# Mutating a minibinder against an Aeromonadales DUF1318 protein

The target is a DUF1318 domain-containing protein from Aeromonadales.

Target sequence: MRWLAVILAACLSWSAWALDLQQAKQQGLIGEQLNGLVGVVRGSGEVNAIASDINRKRLENYQDIARKTGTSLTVVQARAGQLNIERTASGHYIQLADGSWRRK

Starting binder sequence: SYVEEFEELLERMRELLEEKAETSPEMREKLEKFLILEFNFEEFLEEAPEGERRRVAEEFYEILFGKFGDDEELRELLEEFEAAA

The two are predicted to dock like this:
């Protein structure tokens, strides 16, 4: 009886979790792209909304960096993409140059 | 806290890089890379549970040391932080 209660509580707790960027990456739903933006690997409306919000914030930051450093937005995005992919945890998705997804 | 002290380290490194970048294209590129990494750190902290924030900062410290520790003045800031933390 106690294990059934623990299992049920764990299932209910798990199902109540809000999806965030790190959980989306861990679940293989979102990955890092060469242009410094995240892409949807496997999607739903919630996953698409998370990716869109992250990308909006990232683009604002890349624009600020480009202005501060006198660098084009395209160059900043490409350098950010390299750094983000470098820092991607093992097992999370990255996008290859041909557009395909690979676990790191 | 460790994370607050780490954020102060980031501010000091950014200010030093901004100063160096005024007269050095090489340092301007380093500043650009630093600002990208600083934003990425802030992004991870916004998502991190309170109990994980120190671990995130410790990982980021290692990245900073690896990428900026070859500059004597930046290394001195990094080492000062590590000794005090």

All structures and outcomes here come from prediction rather than measurement.

## E29H+I36S

The binder mutations E29H+I36S are predicted to weaken binding greatly. In the starting binder's second helix, E29 forms a salt bridge with target R79, and I36 rests against target R79, A80 and L83. The candidate cannot be placed reliably on the target. Small, polar serine probably suits that largely nonpolar patch poorly, though neither mutation is isolated.

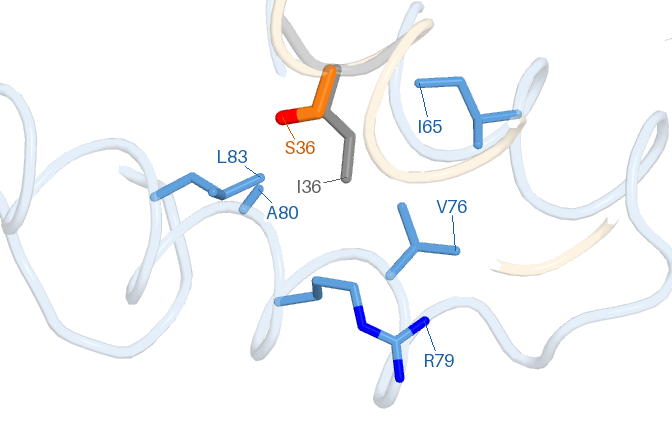
I36S superposed on the earlier pose, with the old side chain gray, the new one orange, and target I65, V76, R79, A80 and L83 blue. Only one of the repeated predictions is pictured each time, with dashes for its possible hydrogen bonds; the text follows the consensus of the predictions, so the two can differ.

## F39R+E47L

F39R+E47L ranks far lower than the parent sequence, which is still the starting design. Binder F39 lies against target R58 and N61, while binder E47 sits near the similarly charged target D20. No dependable pose emerges for the candidate. Arginine at 39 may be repelled by target R58, outweighing any relief from separating the acids.

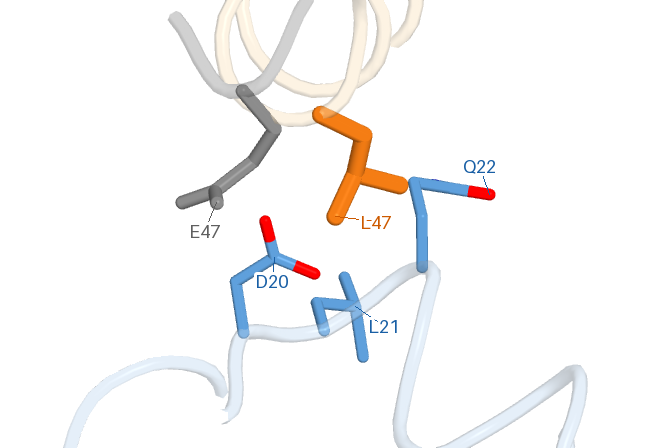
E47L overlaid on the earlier pose, beside target D20, L21 and Q22.

## N40T+E47W

With N40T+E47W, the modelled interaction gets much weaker. The parent's N40 hydrogen-bonds to target N84 and touches target R87. Threonine may fall short of that bond, and tryptophan may crowd the loop at target D20, but the candidate's placement is too uncertain to tell.

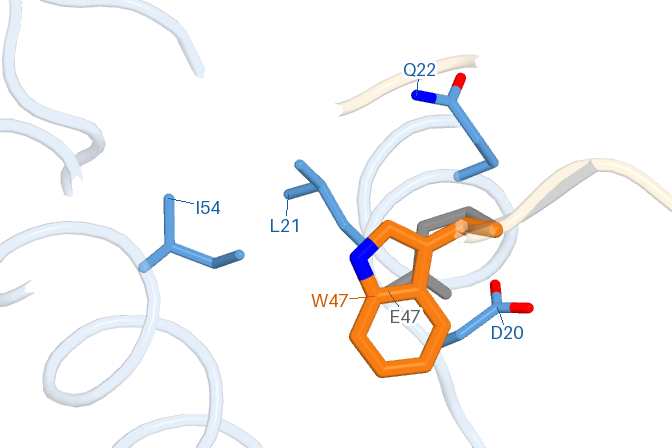
E47W on the earlier pose, with target D20, L21, Q22 and I54.

## F44K+R53K

F44K+R53K is expected to hurt binding. Binder F44 contacts target Q22 and R87, whereas R53, in the binder's third helix, has no consistent partner. The new pose is unresolved; one plausible cost is trading an aromatic ring for a positive charge beside target R87.

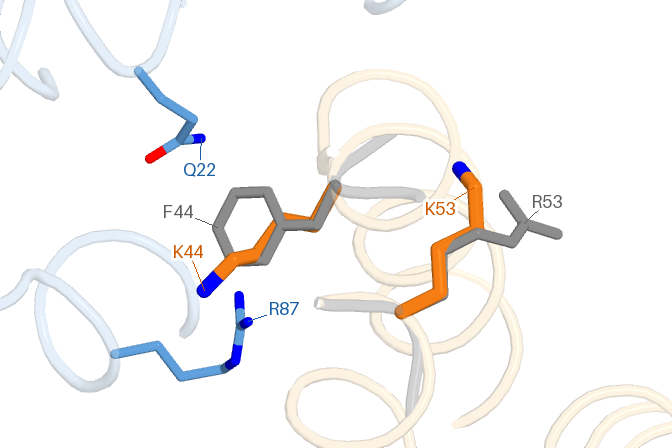
F44K+R53K superposed on the earlier pose, with target Q22 and R87.

## E29K+E32V

The E29K+E32V candidate ranks far lower. Both original glutamates pair with target R79, and binder E32 also reaches target I65, T71 and V76. Lysine could repel the arginine and valine could be too short for this site, although no reliable pose confirms either idea.

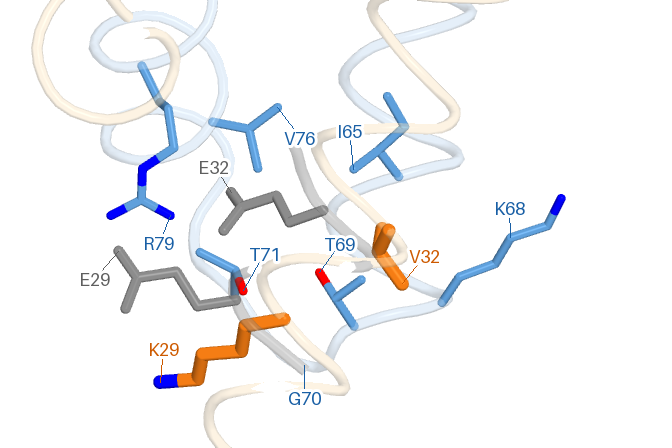
E29K+E32V on the earlier pose, near target I65, T69, T71, V76 and R79.

## E29S+L37I

E29S+L37I is predicted to weaken binding sharply. Serine offers little surface to replace binder E29 against target R79, and binder L37 only grazes target R87. Both replacements favor helices less than the originals, which might matter, but the candidate has no trustworthy contacts to explain the drop.

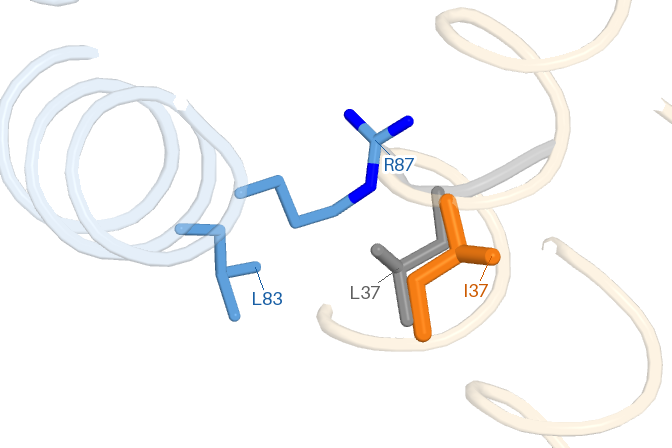
L37I overlaid on the earlier pose, beside target L83 and R87.

## E29L

With E29L alone, the modelled interaction gets much stronger. Binder position 29 loses its salt bridge but still lies against target R79, so that charge pair is dispensable. Leucine plausibly covers the arginine's hydrocarbon stem while supporting the binder's helix. This candidate becomes the parent sequence.

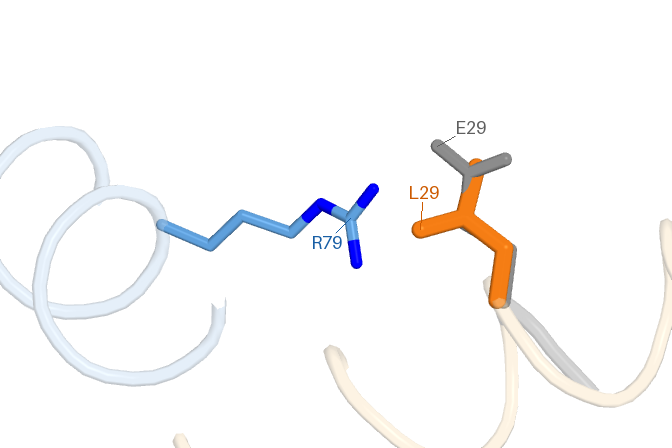
E29L next to target R79.

## K33L+E47I

K33L+E47I leaves predicted binding about unchanged. Binder position 33 touches target L83 as either residue. The parent's E47 now hydrogen-bonds to the backbone of target L21 and Q22; isoleucine leans on those residues instead, and binder F44 loses target Q22. Removing the repulsion with target D20 may offset these losses. The parent sequence stays.

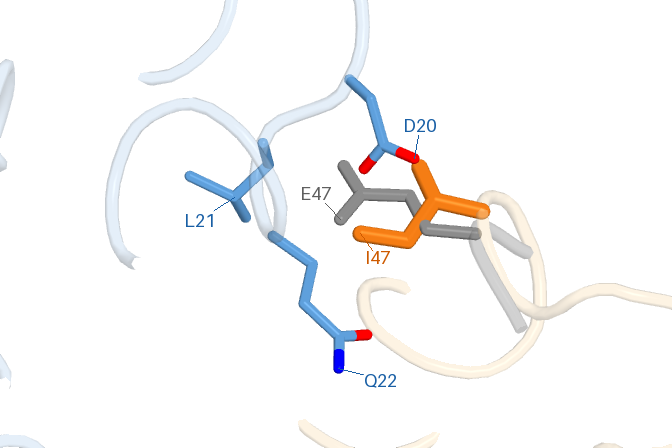
E47I beside target D20, L21 and Q22.

## E32Y+E43M

E32Y+E43M ranks about level with the parent sequence and is not kept. Salt bridges to target R79 and R58 give way to packing: binder Y32 meets target T69, T71, V76 and R79, and binder M43 meets target R58 and N84. The binder shifts, making new contacts at target Y62, I65 and K68 while losing others at target L83 and Q22. The exchanges appear to balance.

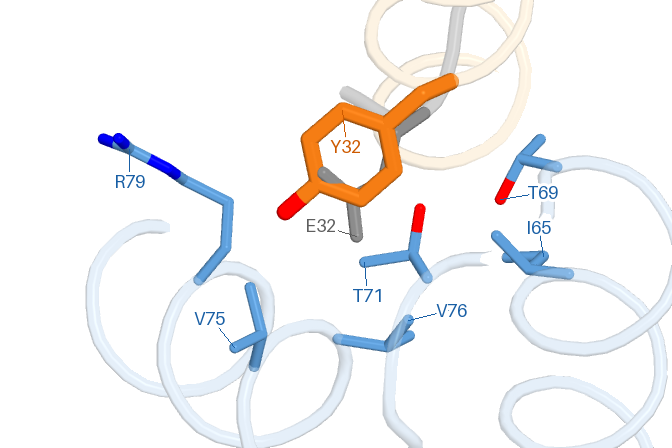
E32Y among target I65, T69, T71, V76 and R79.

## E43D+E47N

E43D+E47N is expected to hurt considerably. Binder D43 keeps its charge but loses the salt bridge to target R58. Binder N47 merely brushes target D20, without glutamate's hydrogen bonds to the target backbone. Both side chains are a carbon shorter, suggesting that reach matters here.

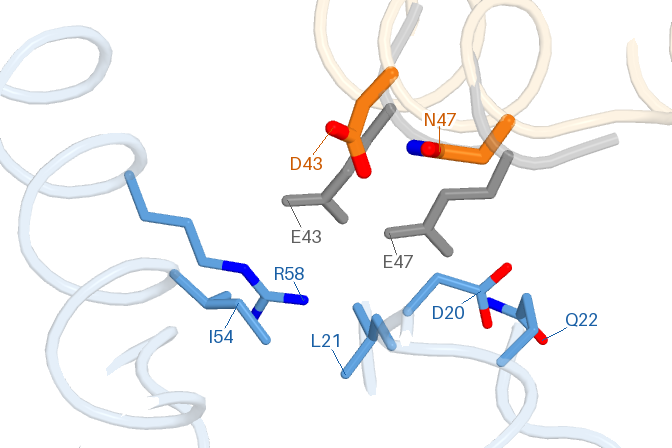
E43D+E47N with target D20, L21, Q22 and R58.

## E32D+F39V

Predicted binding weakens greatly with E32D+F39V. The parent's E32 contacts target I65, T69 and R79, and its F39 covers target R58 and N61. The candidate finds no convincing pose, perhaps because the smaller replacements cannot span those gaps.

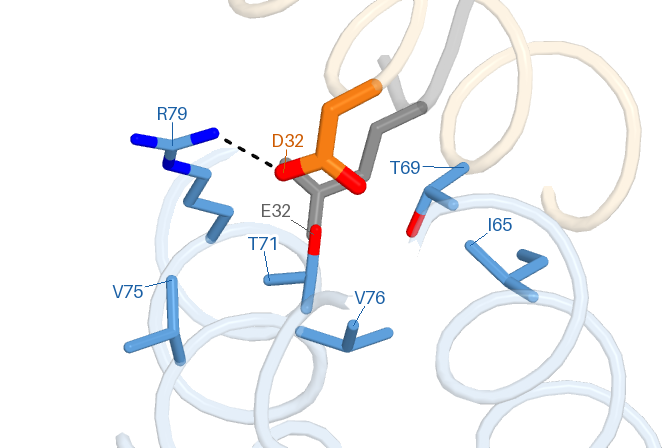
E32D near target I65, T69, T71 and R79.

## F39Y+L45F

F39Y+L45F is predicted to strengthen binding. Binder Y39 keeps the ring against target R58 and N61, adding a hydroxyl that may suit these polar neighbors. Binder position 45 has no persistent target contact before or after. The contacts do not reveal which mutation helps, and both join the parent sequence.

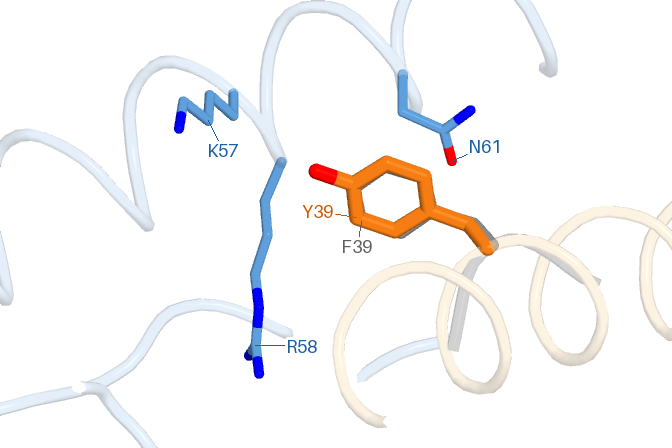
F39Y beside target K57, R58 and N61.

## N40G+E47A

The modelled interaction gets far weaker with N40G+E47A. Neither small residue holds a target contact, so the hydrogen bonds to target N84 and the L21 and Q22 backbone disappear. The binder moves, and its Y39, E43 and F44 lose packing against target R58, L21 and Q22, respectively. Glycine may also loosen the helix.

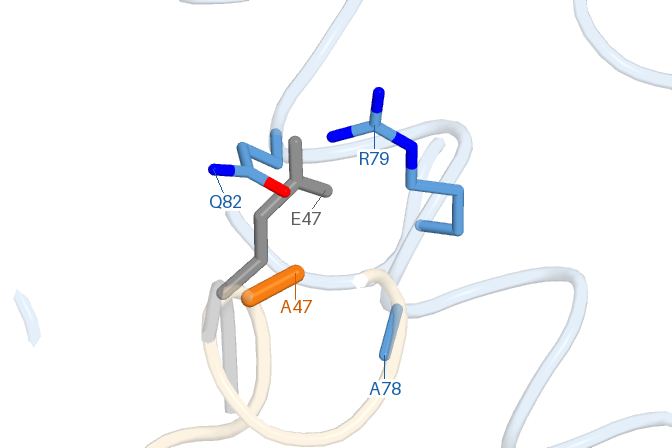
E47A with the old binder superposed on the new pose, showing target A78, R79 and Q82.

## R28W+E47I

R28W+E47I ranks far below the parent sequence. Binder R28 originally rests on target T69, and binder E47 on target D20 and L21; their replacements cannot be located with confidence. Because E47I is tolerated alongside K33L, the bulky tryptophan is the likelier cause, though the backgrounds differ.

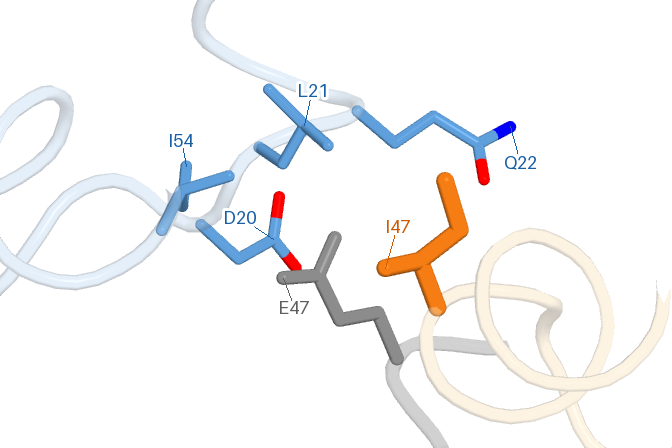
E47I near target D20, L21, Q22 and I54.

## E32Q+Y39Q

E32Q+Y39Q is predicted to weaken binding substantially. It removes both the binder charge paired with target R79 and the ring lying on target R58 and N61. With the resulting pose uncertain, this candidate alone cannot separate the two effects.

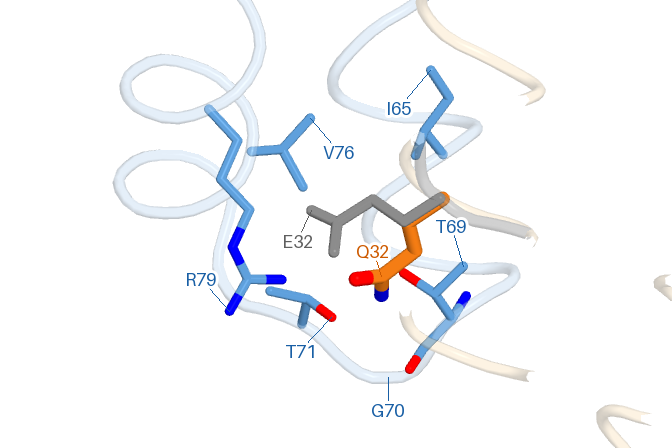
E32Q overlaid on the earlier pose, with target I65, T69, T71, V76 and R79.

## E7V+E32Q

E7V+E32Q ranks higher and becomes the parent sequence. Binder Q32 trades the salt bridge for hydrogen bonds to target T69, T71 and R79, and both it and binder I36 gain contact with target V76. An amide can donate as well as accept hydrogen bonds, which probably suits this site. Position 7, in the binder's first helix, has no stable target contact, but an indirect contribution remains possible. The result also points to Y39Q as the previous candidate's liability.

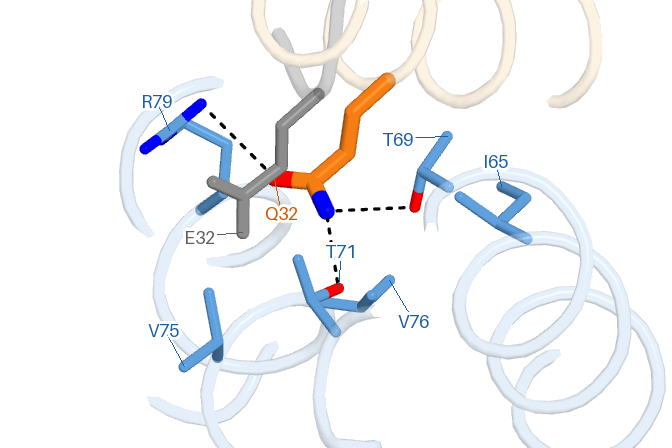
E32Q among target T69, T71, V76 and R79.

## Q32V

Q32V by itself makes the modelled interaction much weaker. Valine touches target I65, T69 and T71, but its short side chain cannot hydrogen-bond. The binder repositions: its K33 approaches the like-charged target R79, and its I36, Y39 and F44 lose target V76, R58 and Q22, respectively. New contacts with target I65 and R87 apparently do not compensate.

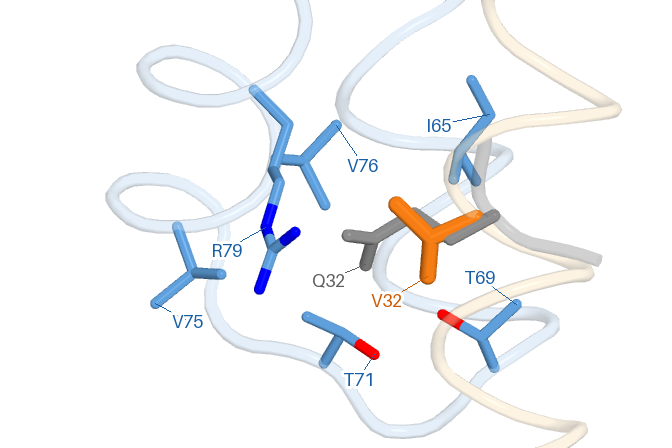
Q32V beside target I65, T69, T71, V76 and R79.

## V7E+N40L

V7E+N40L is expected to hurt binding. Binder L40 only skims target N84 and R87, giving up asparagine's hydrogen bond, and binder K33 loses target L83. The restored binder E7 has no lasting partner. The missing bond is the more direct explanation, although the reversion may contribute.

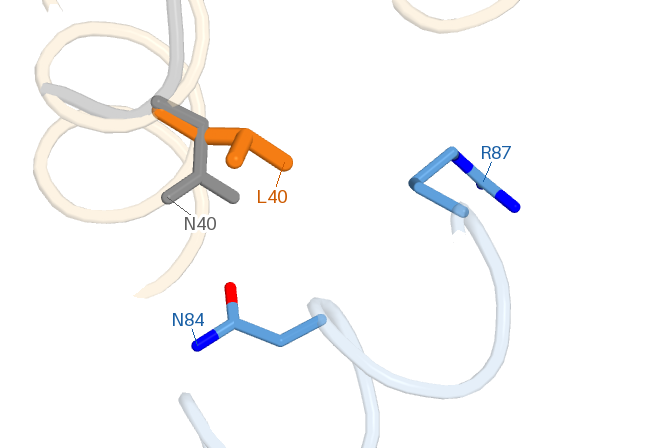
N40L next to target N84 and R87.

## Q32V+N40G

Q32V+N40G ranks far lower. It removes the binder amides that bond to target T69, T71, R79 and N84, and no reliable pose remains. Q32V is already costly alone, so glycine's share is unclear.

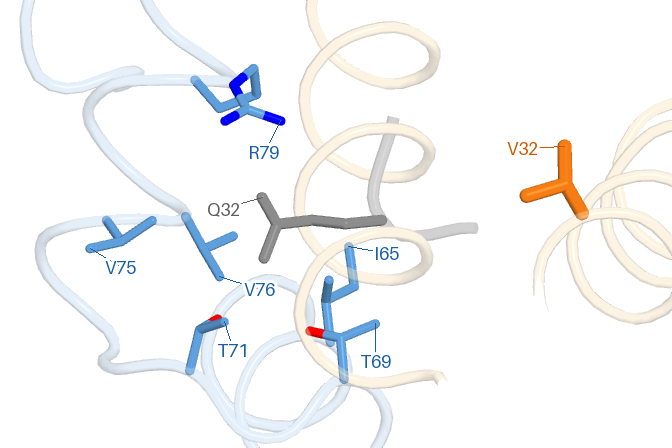
Q32V superposed on the earlier pose, with target I65, T69, T71, V76 and R79.

## E7V+E29L+E32Q+F39Y+L45F

The best design overall carries E7V+E29L+E32Q+F39Y+L45F. It ranks far higher than the start, and its interface is predicted with confidence.

Final binder sequence: SYVEEFVELLERMRELLEEKAETSPEMRLKLQKFLILEYNFEEFFEEAPEGERRRVAEEFYEILFGKFGDDEELRELLEEFEAAA

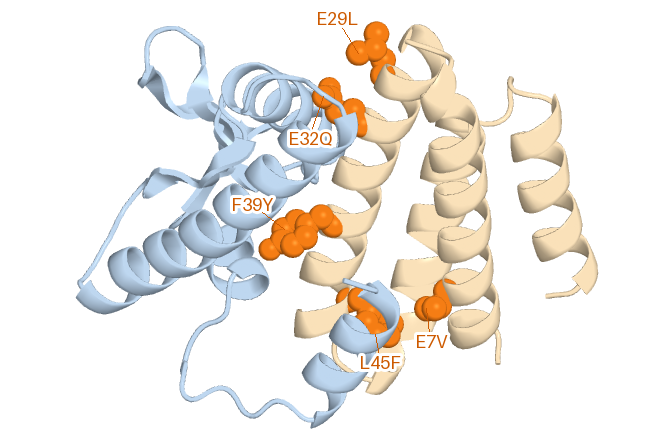
The final complex, with the target pale blue, the binder pale orange and side chains that differ from the start as orange spheres.

The predictions favor a binder whose second helix carries most of the interface, supported by third-helix F60 and I63 against target R87, and binder K67 paired with target E86. The clearest preferences, from single mutations, are leucine over glutamate at binder 29, against target R79, and glutamine over valine at binder 32, where a long, neutral amide bonds to target T69, T71 and R79.

Paired mutations give less certain guidance. They favor a hydrophobic residue at binder 36 for target V76, A80 and L83, an aromatic ring at binder 39 for target R58 and N61, and asparagine at binder 40 for target N84. They also support keeping binder R28 and F44, and glutamates at binder 43 and 47, although M43 and I47 are each tolerated in one pairing.

The predictions disfavor valine or aspartate at binder 32, small side chains at 36, 39 or 40, shortening 43 and 47 together, and new positive charges facing target R58, R79 or R87.